Target, the molybdopterin synthase sulfur carrier subunit from Bacteroidota: MDVILFGISREIVGMKKLTISTAENIQTVGALKQWMKQKYPQIEKLNSLAVAVDSEYADDDQTLVDENEVAIIPPVSGG

Starting binder, a nanobody of 118 residues: EVQLVESGGGLVQPGGSLRLSCTASGMYFGILMAGWYRQAPGNQRELAATIYASERTNYADSVKGRFTISRDKNTVYLQMNSLKPEDTAVYYCHLRTFDYRPIIYDYWGQGTQVTVSS

Structure prediction before any mutation:
Amino acid sequence: MDVILFGISREIVGMKKLTISTAENIQTVGALKQWMKQKYPQIEKLNSLAVAVDSEYADDDQTLVDENEVAIIPPVSGG
Amino acid sequence: EVQLVESGGGLVQPGGSLRLSCTASGMYFGILMAGWYRQAPGNQRELAATIYASERTNYADSVKGRFTISRDKNTVYLQMNSLKPEDTAVYYCHLRTFDYRPIIYDYWGQGTQVTVSS
């Protein structure tokens, strides 16, 4: 599963694209958010992460499959 | 807002090539997806090619192997090879972006004419 990172989330993770192994068994957007927070603790400071799945807004209960492209859209400081 | 400017259209003989460019200007914070759509007279607008933020691509069956979509920063390209008369259409750039809030927006270019004719 590919996770595309923008803004501050890219800086925290250090990558533009994070590929998550199927062994992590991440089945929903909410589970992905929890996995990200545990792997990258500074993500927890971002209380309003929006997630897009295949370029559309996604709720936390939306199911994920390996073919999905997930984008993490954090709030942007300034602007 | 964001403005899209297409270029590179024109008249070309069958078997020829053209390269379309679409440059985004204005304020946006990321591009989730970009694409090229086309519309021949009397037809509905149809997808020709898509490029996602991961740089994965998708093509309509009618253009696979002949068209290549690519992106460099705020510019999206469509390389069109082995052009056929049925490729004659107005080509529209499409961009799906987000702003600082974040709100997702779709932007469309004005269109550029591609004519493939002897």
């Amino acid at each position: 599963m590919d996770v595309i990172l923008f803004g501050i989330s890219r800086e925290i993770v250090g990558m533009k694209k994070l590929t998550i192994s199927t062994a992590e068994n991440i089945q929903t957007v909410g589970a992905l958010k929890q996995w990200m927070k545990q792997k990258y603790p500074q993500i927890e400071k971002l209380n309003s992460l929006a997630v897009a799945v295949d370029s559309e807004y996604a709720d936390d209960d939306q199911t994920l499959v390996d073919e999905n492209e997930v984008a993490i859209i954090p709030p942007v400081s300034g602007g | 807002e964001v403005q899209l400017v297409e270029s590179g259209g024109g008249l070309v003989q069958p078997g020829g090539s053209l390269r379309l460019s679409c440059t985004a200007s204005g304020m946006y914070f990321g591009i989730l997806m970009a694409g090229w759509y086309r519309q021949a007279p009397g037809n509905q607008r149809e997808l020709a090619a898509t490029i996602y933020a991961s740089e994965r691509t998708n093509y309509a069956d009618s253009v696979k192997g002949r068209f290549t979509i690519s992106r460099d920063k705020n510019t999206v390209y469509l390389q069109m090879n082995s052009l056929k008369p049925e490729d004659t259409a107005v080509y529209y750039c499409h961009l799906r972006t987000f702003d600082y809030r974040p709100i997702i927006y779709d932007y469309w270019g004005q269109g550029t004419q591609v004519t493939v004719s002897s």

The site combines hydrophobic target residues, including I4, F6, Y57, I73 and V76, with polar and acidic ones, including S55, E56, E67 and E69. All three nanobody binding loops, CDR1, CDR2 and CDR3, face it. Numbering runs sequentially along each chain, without an antibody scheme. Every structure and binding effect here is computed, not measured. Each mutant is built on and compared with the current lead, initially the starting binder.

Is R96->D bad news for binding?

Result: Yes, it is predicted to be very bad news. In CDR3, R96 forms a salt bridge with target E56, lies against target S55 and hydrogen-bonds to its backbone. The mutant cannot be placed reliably, plausibly because aspartate is shorter and brings negative charge toward an acid.

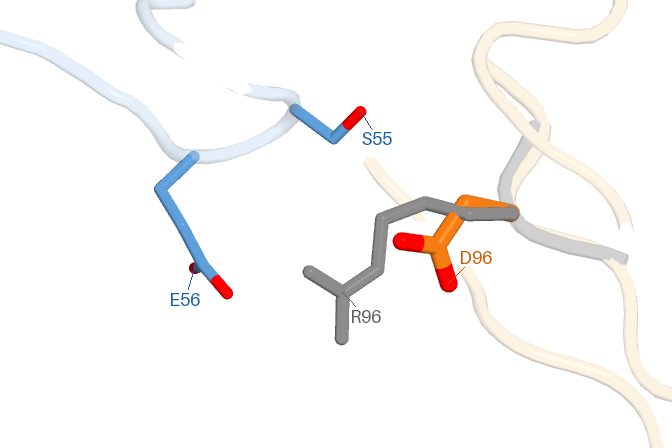
R96->D laid onto the earlier pose near target S55 and E56, with the old side chain gray, the new one orange and target residues blue. These views use one predicted model apiece and draw its polar contacts as dashes; the text counts only contacts that most of the models share.

What does F98->S do to complex formation?

Result: Complex formation is predicted to be disfavoured. The ring of F98, in CDR3, rests against target F6 and I73. Small, polar serine probably leaves this hydrophobic patch uncovered, and the mutant's position is uncertain.

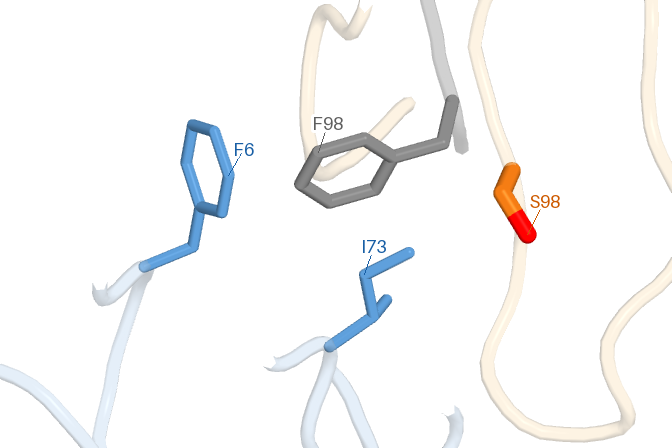
F98->S beside target F6 and I73.

How does S54->K/R56->W change binding?

Result: It sharply erodes predicted binding. In CDR2, S54 touches target I4 and hydrogen-bonds to target E69, while R56 bonds to the backbone of target E67. No dependable complex emerges. Lysine may crowd the serine's space, or tryptophan may suit the acidic surroundings poorly.

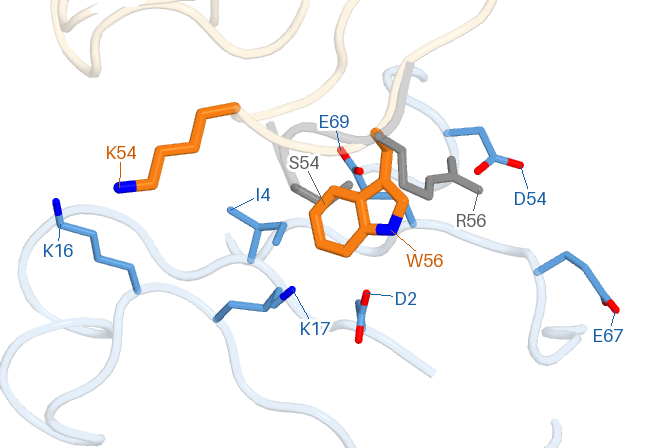
S54->K/R56->W laid onto the earlier pose near target I4, E67 and E69.

Is L32->R/Y52->F/R96->G/Y100->Q bad news for binding?

Result: Yes, a large loss is predicted, with no trustworthy pose. Before mutation, L32 in CDR1 meets target F6 and S55, Y52 in CDR2 meets target E69, and Y100 in CDR3 meets target V76. Losing the R96 salt bridge is one suspect, and placing a charge beside target F6 is another.

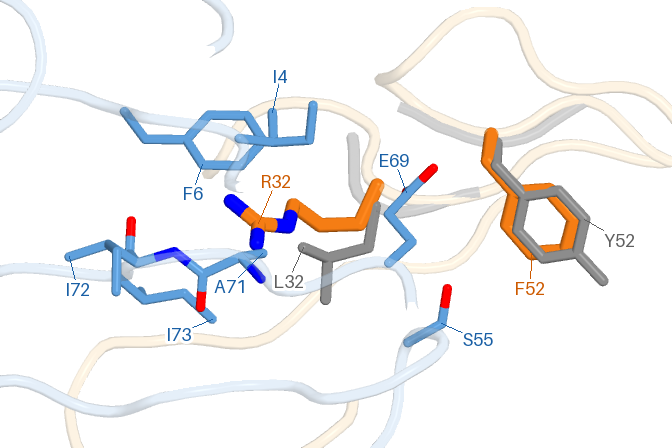
L32->R/Y52->F laid onto the earlier pose near target F6, S55 and E69.

What does M33->N/Y52->R do to complex formation?

Result: Complex formation is predicted to be favoured, and this mutant becomes the current lead. R52 keeps the tyrosine's contact with target E69 and adds a salt bridge to target D54. In CDR1, N33 only grazes target S55, where methionine sat firmly, and binder S54 loses contact with target I4. The new charge pair is a likely benefit, though neither mutation is tested alone.

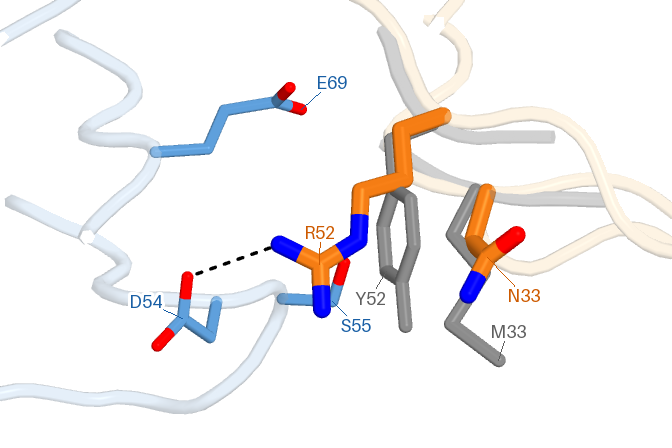
M33->N/Y52->R beside target D54, S55 and E69.

How does G30->E/T97->I/P102->I/Y105->L change binding?

Result: It boosts predicted binding, and all four mutations carry forward. In CDR1, E30 rests against target F6, which glycine only brushed. In CDR3, I102 keeps proline's contact with target I73 and backbone hydrogen bond to target Y57 but loses target A50. Positions 97 and 105 make no lasting contact before or after. Binder Y28 replaces F29 against target V76, and R56 loses its bond to target E67. These mixed changes single out no cause.

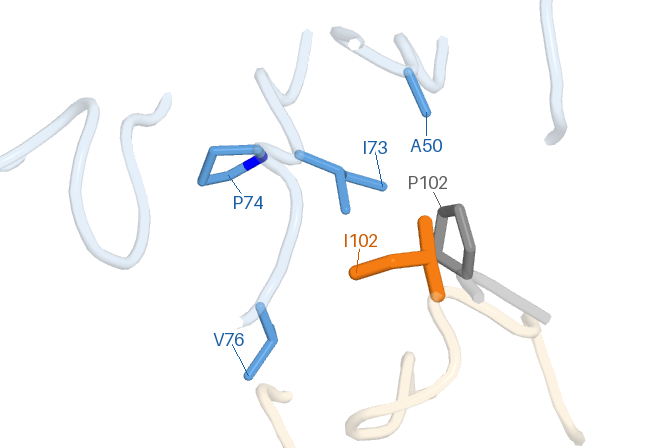
P102->I among target A50, I73, P74 and V76.

Is Y28->H/N33->G/R56->T/R96->L bad news for binding?

Result: Yes, predicted binding falls steeply, and the arrangement is uncertain. In the current lead, Y28 covers target V76, while N33 and R56 make only faint contacts. Leucine cannot reproduce the R96 salt bridge with target E56, which may account for much of the loss.

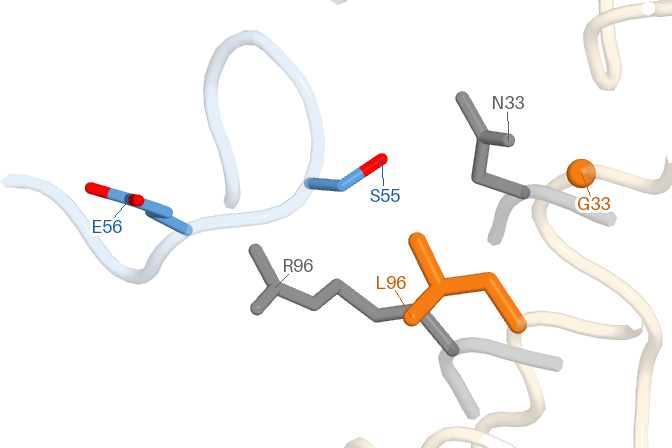
R96->L/N33->G beside target S55 and E56.

What does R96->S/I103->V do to complex formation?

Result: Complex formation is predicted to be strongly disfavoured, with no reliable placement. I103, in CDR3, only skims target Y57, and valine is a conservative substitute. Suspicion therefore falls on serine, which lacks the reach and charge that R96 offers target E56.

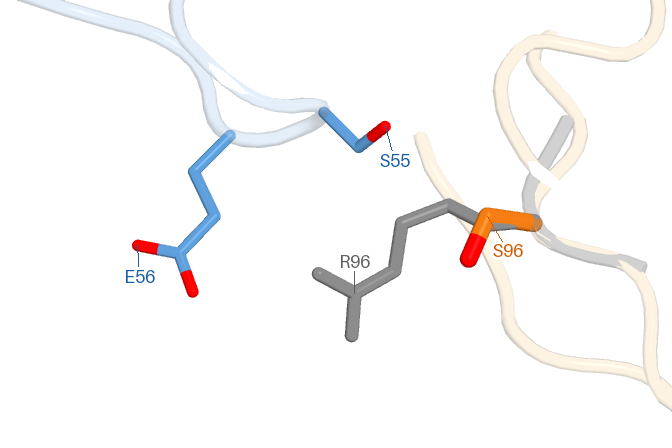
R96->S beside target S55 and E56.

How does I102->M change binding?

Result: It boosts predicted binding and gives a new current lead. M102 retains the backbone bond to target Y57 and the contact with target I73, and also reaches target L49, A50, P74 and P75. A flexible, unbranched side chain seems to fit this nonpolar surface better. Binder I104 gains contact with target I73, and R56 regains its bond to target E67.

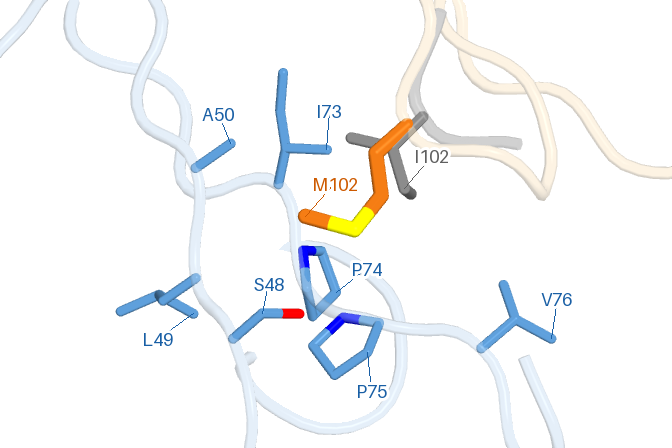
I102->M among target L49, A50, I73, P74 and P75.

Is E30->D/N33->S/Y100->S/I104->P bad news for binding?

Result: Yes, the predicted loss is large and the pose unresolved. I104, in CDR3, lies against target E56, Y57 and I73 and makes a backbone hydrogen bond to Y57. Proline lacks a backbone NH and could disrupt that pairing. Shortening E30 may also cost contact with target F6, whereas N33 and Y100 have little contact to lose.

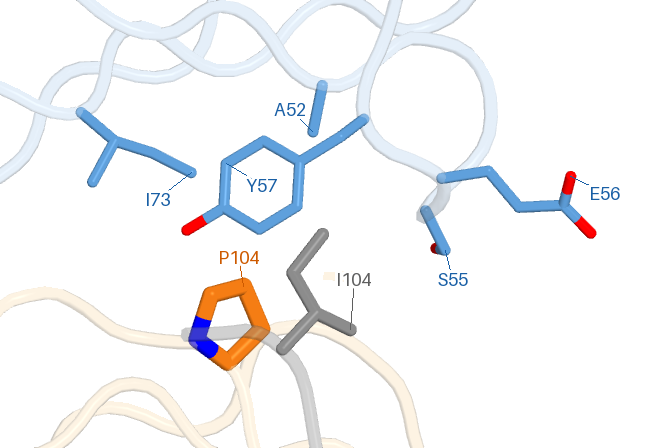
I104->P beside target E56, Y57 and I73.

What does I103->H do to complex formation?

Result: Complex formation is predicted to be disfavoured. H103 gains a backbone hydrogen bond to target Y57, but M102 loses target L49 and R56 loses its bond to target E67. A local gain apparently need not outweigh shifts elsewhere.

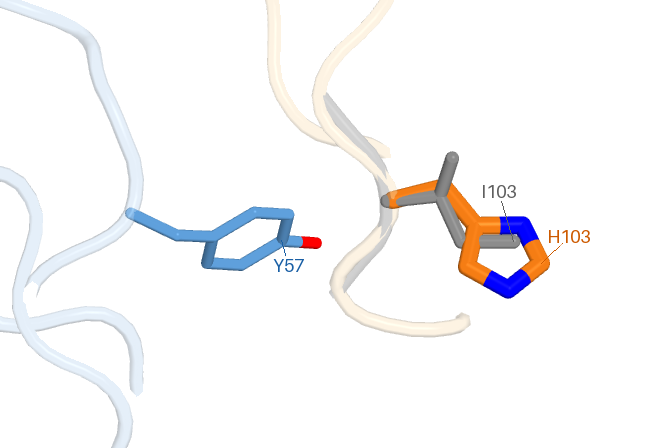
I103->H beside target Y57.

How does Y28->Q/L32->G/R52->Y/F98->Y change binding?

Result: It greatly erodes predicted binding, leaving no credible pose. Glycine removes the leucine that meets target F6, and tyrosine at 52 cannot form the salt bridge to target D54. Glutamine replaces the ring on target V76, while Y98 brings a hydroxyl toward target F6, I73 and P74. Any of these could contribute.

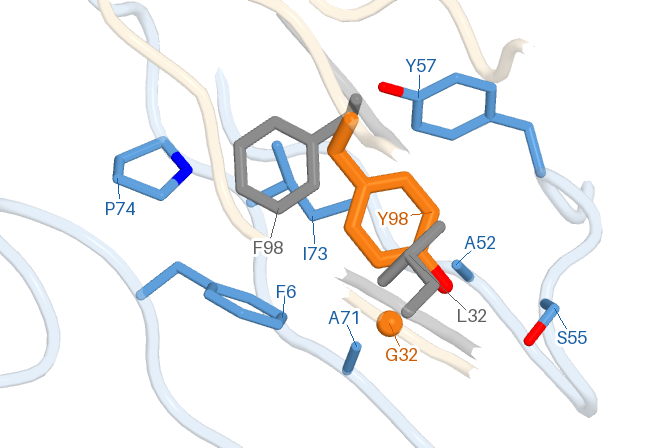
F98->Y/L32->G near target F6, S55, I73 and P74.

Is Y28->V/S54->A/R56->N/I104->T bad news for binding?

Result: Yes, it is predicted to be very bad news, and the binder's placement is doubtful. In the current lead, R56 forms salt bridges with target D2 and E69, which neutral asparagine cannot make. Alanine lacks the hydroxyl that S54 offers target E69, and V28 and T104 present less hydrophobic surface. The effects cannot be separated.

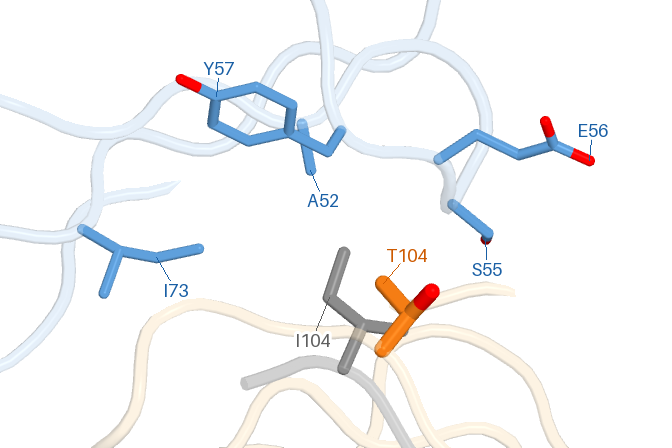
I104->T beside target E56, Y57 and I73.

What does S54->N/R56->V/R96->K/I103->L do to complex formation?

Result: Complex formation is predicted to be strongly disfavoured. N54 keeps the hydrogen bonds to target E69 and adds contact with target I4, and L103 gains a backbone bond to target Y57. However, V56 loses all of arginine's contacts, and K96 keeps the salt bridge to target E56 but not the bond to the backbone of target S55. Losing the arginines probably outweighs the gains.

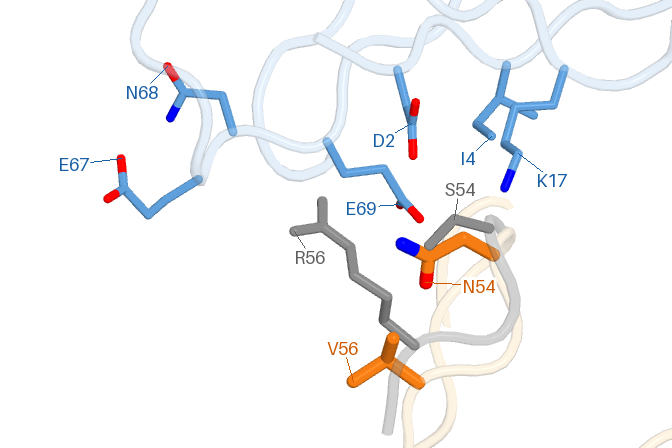
S54->N/R56->V near target D2, I4, E67 and E69.

How does Y28->F/N33->D change binding?

Result: It erodes predicted binding. F28 no longer holds steady contact with target V76, while D33 grazes target S55 much as asparagine does. The lost contact may matter, as may the extra negative charge near an acidic target loop.

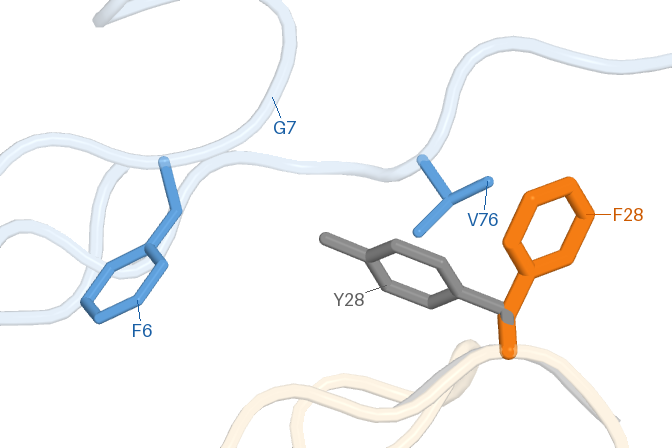
Y28->F near target F6, G7 and V76.

Is N33->A/R52->T/F98->P/M102->P bad news for binding?

Result: Yes, a large drop is predicted. T52 hydrogen-bonds to target E69 but gives up the salt bridge to target D54. P98 loses target P74, P102 touches only target A50 and Y57, and A33 stays peripheral. Binder positions 102 and 104 both lose their backbone bonds to target Y57, and Y28 leaves target V76. New contacts, from E30 to target G7 and R10 and from L32 to target A52, apparently cannot compensate.

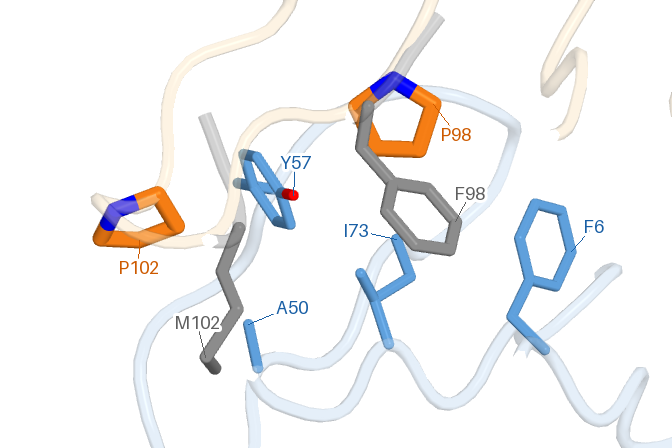
M102->P/F98->P near target F6, A50, Y57 and I73, with the old binder laid onto the new pose.

What does F98->P/Y100->F do to complex formation?

Result: Complex formation is predicted to be strongly disfavoured, and no convincing pose is found. Y100 has only slight contact with target V76, so proline at 98 is the likelier cause. It removes the aromatic ring from target F6, I73 and P74 and may reshape CDR3.

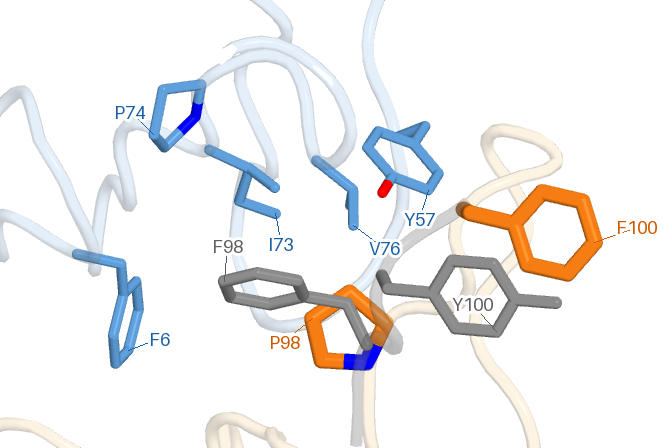
F98->P/Y100->F near target F6, I73, P74 and V76.

How does Y100->K/I103->L change binding?

Result: It leaves predicted binding about as is, and the current lead stays. K100 makes firmer contact with target V76, while L103 skims target Y57 as isoleucine does. Both positions seem peripheral enough to accept these substitutions.

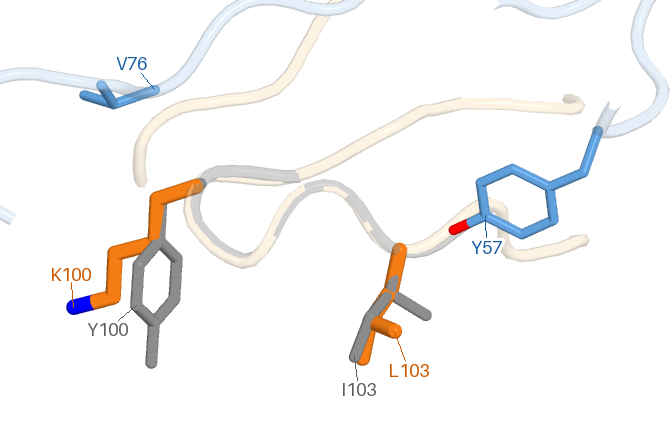
Y100->K/I103->L beside target Y57 and V76.

Is I31->Q/L32->Y/N33->S/I104->L bad news for binding?

Result: Yes, predicted binding drops sharply, with no settled pose. In CDR1, I31 and N33 only brush the target, but L32 sits against target F6 and S55, where tyrosine may be too bulky. Leucine at 104 stays hydrophobic, yet its different branching may fit target Y57 and I73 less well.

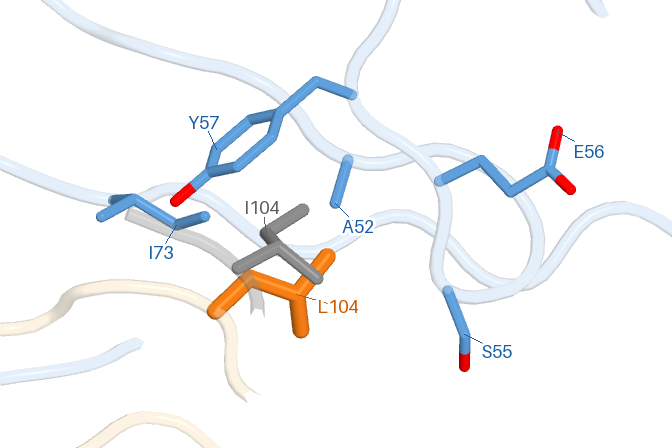
I104->L beside target E56, Y57 and I73.

The best design overall carries G30->E/M33->N/Y52->R/T97->I/P102->M/Y105->L. It is predicted to bind far better than the starting binder, with moderate confidence in the modelled interface.

Final binder: EVQLVESGGGLVQPGGSLRLSCTASGMYFEILNAGWYRQAPGNQRELAATIRASERTNYADSVKGRFTISRDKNTVYLQMNSLKPEDTAVYYCHLRIFDYRMIILDYWGQGTQVTVSS

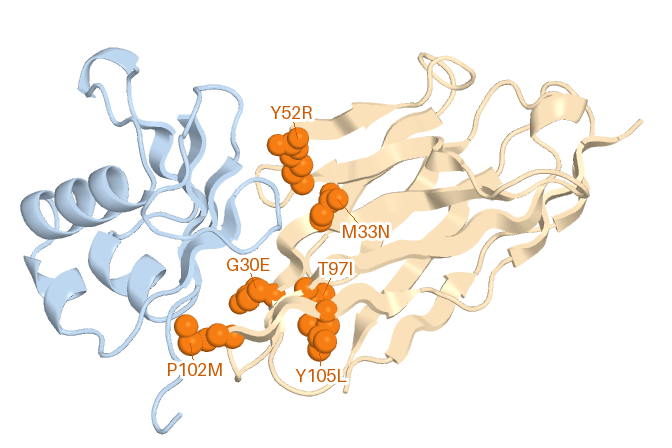
The final complex, with the target pale blue, the binder pale orange and side chains that differ from the start as orange spheres.

The predictions favour a binder that meets this target's acids with arginines: R96 for target E56 and the S55 backbone, R52 for target D54, and R56 for target D2, E69 and the E67 backbone. Small A53 and polar S54 add hydrogen bonds to target E69.

The hydrophobic face favours an aromatic F98 against target F6, I73 and P74, and a flexible M102 reaching target L49, A50 and P75. Binder L32 and E30 also cover target F6, Y28 covers target V76, and I104 joins M102 in backbone bonding to target Y57. Single mutations support the choices at 96, 98 and 102 directly, while the others are inferred from combinations and contacts.

The predictions argue against removing the arginines, putting a small residue at 98, introducing proline at the CDR3 contact positions or placing histidine at 103. Positions 100 and 103 otherwise appear to offer some freedom, accepting lysine and leucine together with little predicted change.